The binder covers a patch of strands and loops on a phage protein from Emmerichvirinae, where exposed leucines and aromatic rings lie between polar and acidic side chains. The target shown may be just one domain of that protein.

Target sequence: MKIKYVNYNYIPVDFHGICLIVPYKFKDGWVAMNDGGTVFAFINRPHSSLGYWLDDKPGFDTETIATVETDIPWCDTIVRVMK

Starting binder, a 94-residue minibinder: SRYSKRMSKEEPERVAKILANASKKLLKSVASLVREIRRLERAGEKSNGTKQKLGLVVAKAHDDGELSEKDARLLMRAIFDADVEILAKALRAN

Co-folded model of the target and the binder:
């Protein structure tokens, strides 16, 4: 008997020394913090504009992950979810 | 949180002024997307994708010279770092 799980798992991400929990669907995606300190996850690599990370590619998906406080400039915060 | 980019008391009035001076086309796009964000949030559904679309509208308006960098950044904060009701209120003032 094989069990197929519902694909709703979370992945821990080391976000500049802070552990954030990110939905599994973003496993091959990115996490980045806007100028306001809000962190979003992205399916595609976002571009930055006006202090905010944006993804205009077809089929884009994004989710609010957390609000963080850090000294790292928002424009330098983008990291891969895995690896 | 000690670090916050939340809007000041005066910033909702500034958002309203920006929208009062916006072109019909920009206002129509903003209003449509704000309405959809409110619908999704009232339904308990995720609004992040619609907020993303609205951010892209603002970024394009800035790239086209319709919004100053300062005004575009304030609208971005209203979209992503504040309650969508600030935008809704500002739109009703127009």

The hydrophobic surface includes the target's F40, L50, Y52, L54 and F60, with D35 and T38 on one flank and T62, E63 and T64 on another. The binder meets it mainly through helices 3 and 4. The structures and binding effects here, however plausible, are computed rather than measured. Each trial edits the reference, the best design so far.

Trial 1. We need a binder at least as good as the reference. Does K46A with G49P, E69Q and D81F clear that bar?

Result: No, it falls far short, with no reliable binding pose predicted. In the reference, binder K46 forms a salt bridge with target E63, and binder D81 hydrogen bonds to target T38 and Y52. Alanine and phenylalanine can do neither, and proline may distort helix 3. Binder E69 only grazes the target, but no single edit can be blamed.

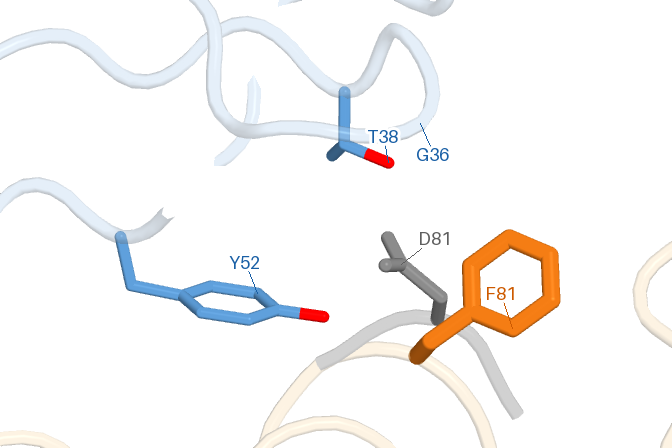
D81F near target G36, T38 and Y52, with the old side chain gray, the new one orange and target residues blue. These views use one predicted model apiece and draw its polar contacts as dashes; the text counts only contacts that most of the models share.

Trial 2. Does D81V alone damage binding?

Result: It does; predicted binding suffers badly, and again no dependable pose emerges. Valine cannot accept hydrogen bonds from the hydroxyls of target T38 and Y52, which suggests that this binder loop position needs a polar side chain.

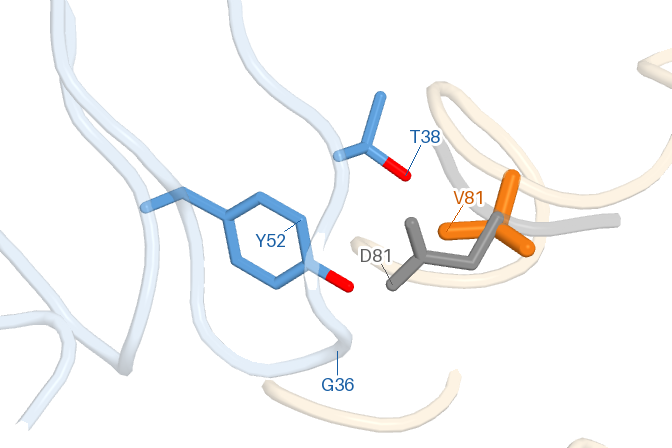
D81V beside target G36, T38 and Y52.

Trial 3. Should N48D be avoided?

Result: No, it boosts predicted binding, and this variant becomes the reference. On binder helix 3, both side chains rest against target T62 and E63 and hydrogen bond to T64. Aspartate may be the stronger acceptor in the same shape, though the largely unchanged contacts do not establish that.

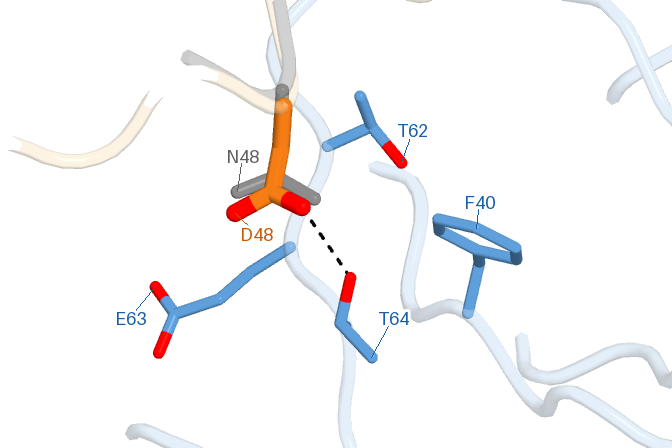
N48D with target F40, T62, E63 and T64.

Trial 4. Does Y3D measure up to the reference?

Result: Yes, it roughly matches it in the prediction, and the reference stays. The tyrosine, in a loop near the binder's N-terminus, lies against target G37 and E69, while aspartate finds no lasting partner. That packing seems dispensable.

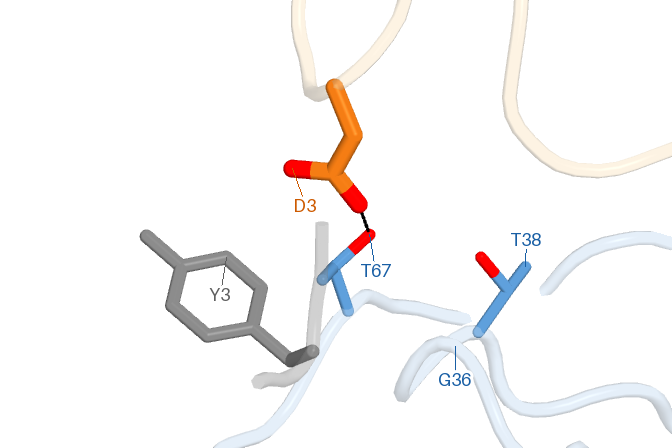
Y3D near target G36, T38 and T67, with the old binder laid onto the new pose.

Trial 5. Do K46N and E69W together harm binding?

Result: They don't; modelled binding improves, and both edits carry forward. Binder loop residue 46 gives up its salt bridge and now only brushes target E63. On helix 4, tryptophan settles against target L50, which the glutamate hardly reached. Covering a leucine with a broad ring could explain the gain, but neither edit is tested alone.

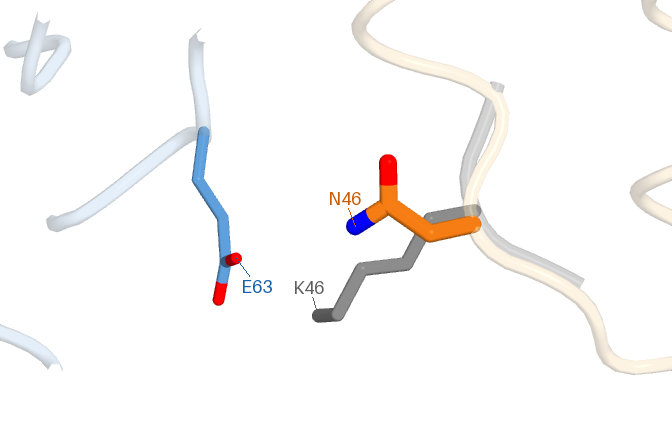
K46N beside target E63.

Trial 6. Should we steer clear of Y3V with D48E?

Result: Yes, predicted binding drops sharply. Binder position 3 has no stable contact before or after. Binder D48 now hydrogen bonds to both the side chain and backbone of target T64, whereas glutamate loses the backbone bond and the packing on T64. Its extra methylene probably spoils the fit, although Y3V may contribute.

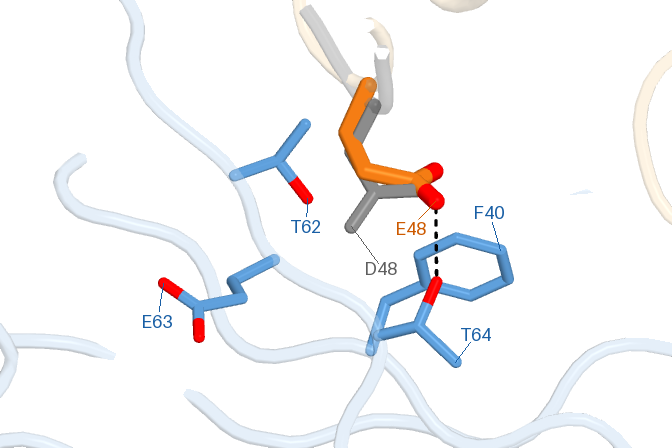
D48E with target F40, T62, E63 and T64.

Trial 7. Does E10A clear the bar set by the reference?

Result: Yes, it is predicted to bind about equally well, so the reference stands. Neither side chain at this helix 1 position holds a contact with the target, which fits the lack of effect.

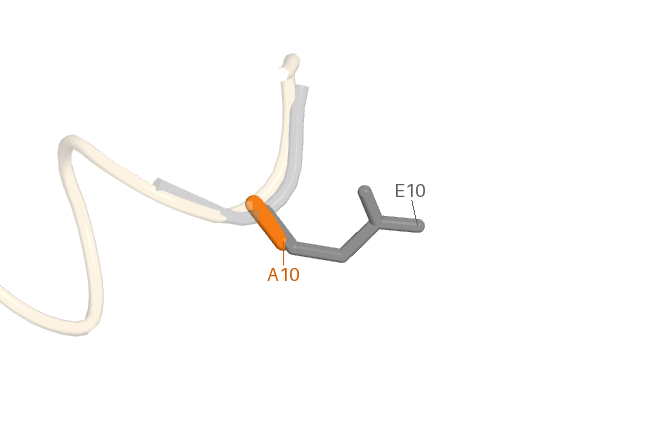
E10A, with no target residue close enough to be drawn.

Trial 8. Does D81E damage binding?

Result: It doesn't; computed binding is stable, and we keep D81. The longer binder side chain loses the hydrogen bond to target Y52 but keeps the one to T38, and lies against G36 and Y52. Unlike valine, it still offers a carboxylate, which may be why it is tolerated.

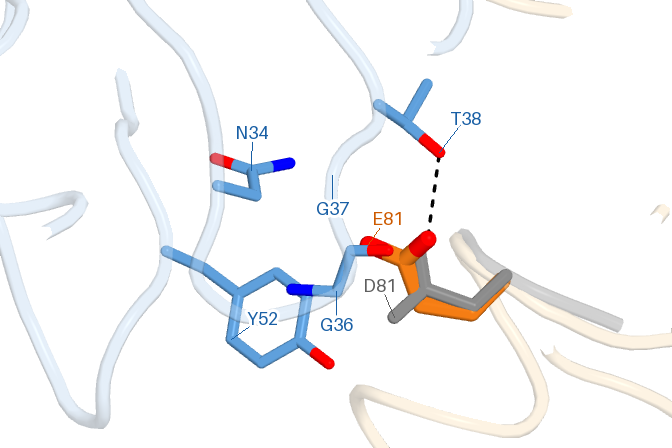
D81E among target N34, G36, G37, T38 and Y52.

Trial 9. Should R6L with M76F be avoided?

Result: Not necessarily; the pair is neutral in the prediction and is not adopted. Binder loop position 6 has no steady partner either way. On helix 4, phenylalanine keeps methionine's contacts with target L50 and Y52 and adds S49 and L54, but binder A72 slips off L50. Gains and losses may cancel.

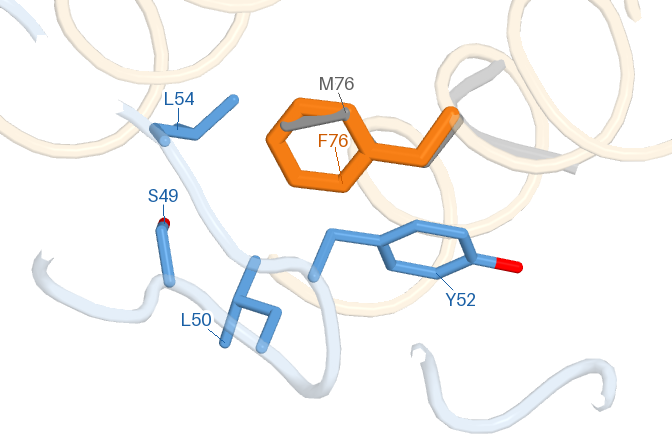
M76F against target S49, L50, Y52 and L54.

Trial 10. Is D48E with R77E at least as good as the reference?

Result: No, its predicted binding falls far short. Binder E48 keeps only a hydrogen bond to target T64, losing the backbone bond and its packing. Position 77, on helix 4, merely skims target Y52 with either charge. Binder contacts from R73 to target L50, F80 to F40 and D81 to T38 also go. Two large setbacks now share D48E, which makes it the likely culprit without isolating it.

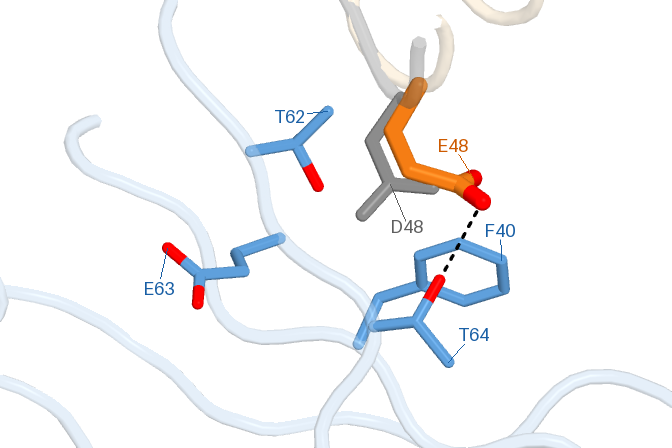
D48E alongside target F40, T62, E63 and T64.

Trial 11. Do D48S, Q52D, H62S and D81S together hurt binding?

Result: They do; binding is predicted to suffer greatly, and no trustworthy pose is found. Besides the hydrogen bonds of binder D48 and D81, these edits put two helix 3 contacts at risk: binder Q52 on target L54, F60 and T62, and binder H62 on target L50. All the replacements are shorter or smaller and may fail to reach, but their effects cannot be separated.

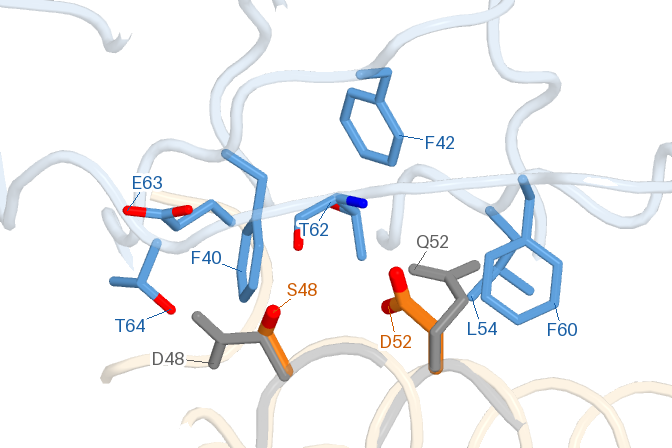
Q52D and D48S near target F40, L54, F60, T62 and T64, with the variant laid onto the earlier design's pose.

Trial 12. Should Y3N, V15I, L56V and V84I be avoided as a set?

Result: No, they boost expected binding, and all four enter the reference. Only position 56, on helix 3, holds a target contact: valine stays against target D56 but leaves L54. Binder Q52 gains a hydrogen bond to the backbone of target W53, while binder D81 loses its bond to T38. The smaller valine may let the helix settle differently, though the other edits could act through the binder's fold.

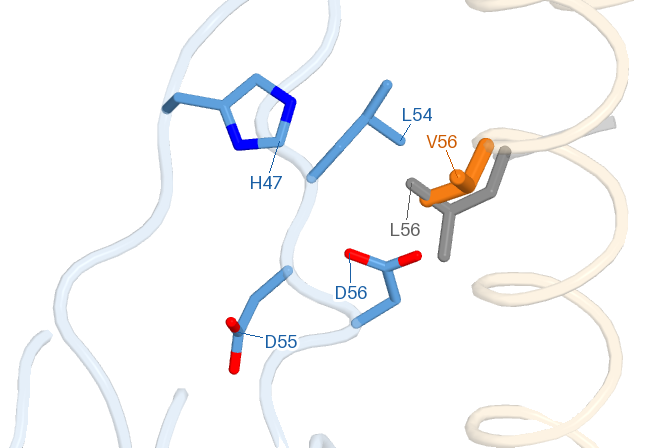
L56V near target H47, L54, D55 and D56.

Trial 13. Does A72G keep pace with the reference?

Result: Yes, the prediction puts them about level, and alanine stays. Without its methyl group, this helix 4 residue scarcely meets target L50, while binder R73 gains packing on target D35. The alanine's contact appears minor.

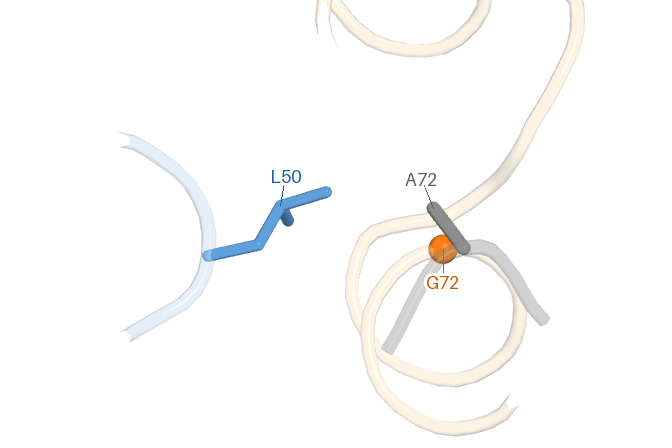
A72G beside target L50.

Trial 14. Does combining Q52F, G55L, R73K and M76F damage binding?

Result: It does; modelled binding suffers severely, leaving no credible pose. Phenylalanine cannot replace binder Q52's hydrogen bonds to the backbone of target W53 and D55. Leucine may crowd target L54, which binder G55 just touches. Lysine keeps the charge but may not reproduce binder R73's salt bridge to target D35 and hydrogen bond to the L50 backbone. M76F was tolerated earlier, so suspicion falls on the others.

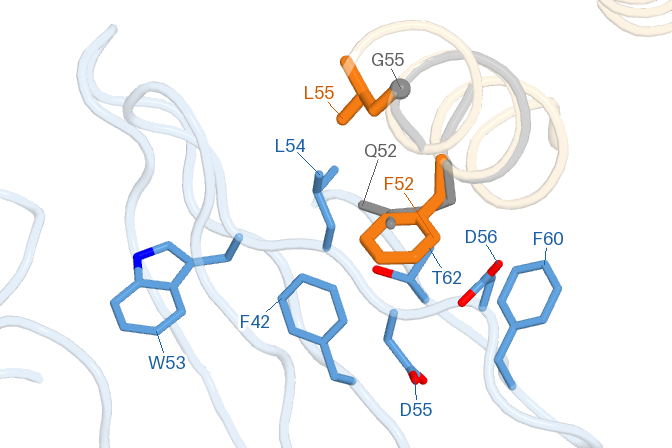
Q52F and G55L near target W53, L54, D55, F60 and T62, with the variant laid onto the earlier design's pose.

Trial 15. Should V56I with F80W be avoided?

Result: Yes, predicted binding drops. Binder I56 meets target D56 as valine does. On helix 4, tryptophan keeps phenylalanine's contacts with target F40 and Y52 but loses L54. Binder Q52 also loses its bond to the target's W53 backbone, and binder R73 trades packing on L50 for D35. The larger ring may shift the interface, though both edits add bulk.

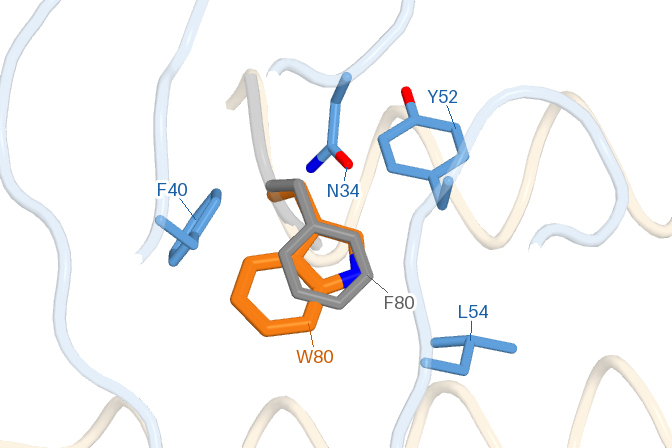
F80W among target N34, F40, Y52 and L54.

Trial 16. Does A59G with R77K reach the reference's standard?

Result: No, it is computed to fall short. Binder A59, on helix 3, lightly touches target S49, L50 and L54, and glycine loses L54. Lysine, like arginine, only grazes target Y52. Binder V56 gains L54 as A72 leaves L50. These small shifts explain little; glycine may loosen the helix.

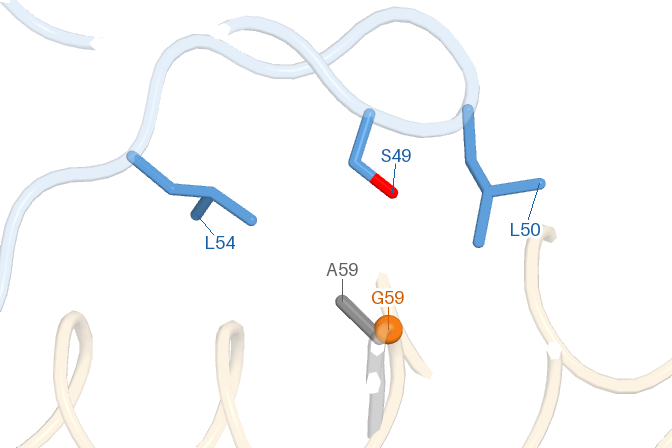
A59G near target S49, L50 and L54.

Trial 17. Does D48N harm binding?

Result: It does; predicted binding suffers. Asparagine keeps a hydrogen bond to target T64 and packing on T62, but loses the T64 backbone bond and packing on F40, E63 and T64. This reverses trial 3 and agrees with it: a carboxylate, with both oxygens able to accept hydrogen bonds, seems to suit this site better than an amide.

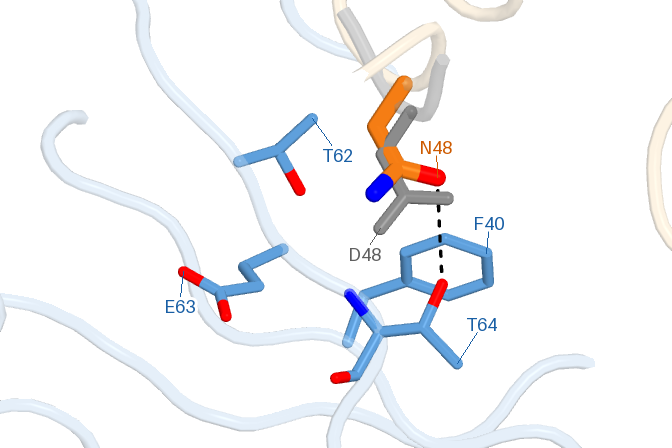
D48N with target F40, T62, E63 and T64.

Trial 18. Should F80W be avoided on its own?

Result: Yes, expected binding drops. Tryptophan again touches target F40 and Y52 but misses L54, and binder Q52 again loses its bond to the W53 backbone. F80W thus suffices for a setback like that of trial 15, probably because its double ring fits the hollow less well.

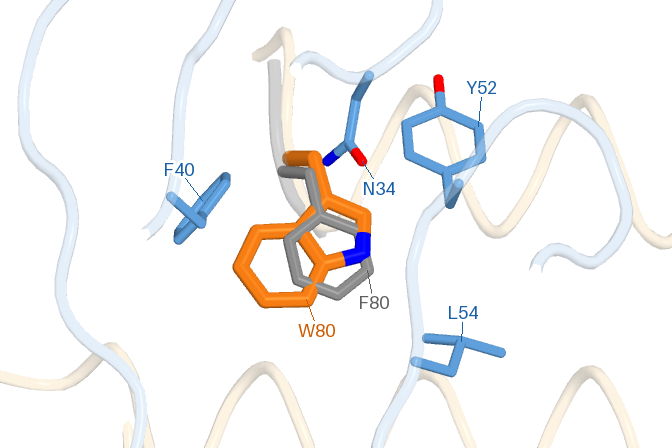
F80W against target N34, F40, Y52 and L54.

The best design overall comes from trial 12 and carries Y3N, V15I, K46N, N48D, L56V, E69W and V84I. It is predicted to bind far better than the start, with a confidently modelled interface.

Final binder: SRNSKRMSKEEPERIAKILANASKKLLKSVASLVREIRRLERAGENSDGTKQKLGVVVAKAHDDGELSWKDARLLMRAIFDADIEILAKALRAN

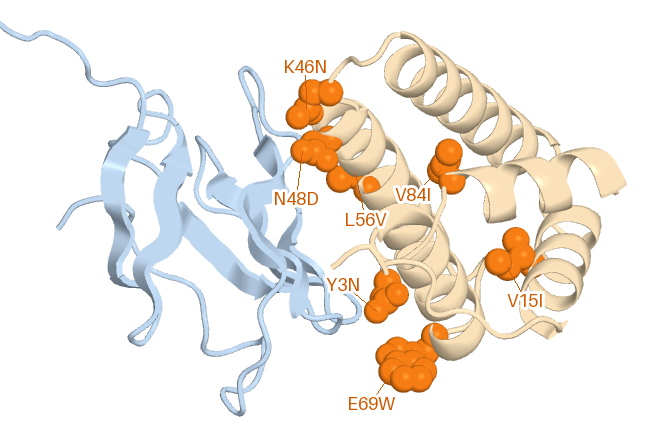
The final complex, with the target pale blue, the binder pale orange and side chains that differ from the start as orange spheres.

What does this target want from a binder? The predictions favor aspartate at binder position 48, bonding to target T64, over asparagine and probably glutamate. At 81, beside target T38 and Y52, they accept either acid and disfavor valine. At 80 they prefer phenylalanine to tryptophan for spanning target F40, Y52 and L54.

The favored design also surrounds target L50 with binder H62, W69, A72, R73 and M76, with some latitude at 72 and 76. Binder Q52 bonds to the target's backbone, R73 pairs with target D35, and K53 and V56 rest on target F60 and D56, although none of these four is tested alone. The predictions argue against stripping out the polar anchors or assuming that a larger side chain packs better, and they caution against proline or a new glycine in helix 3.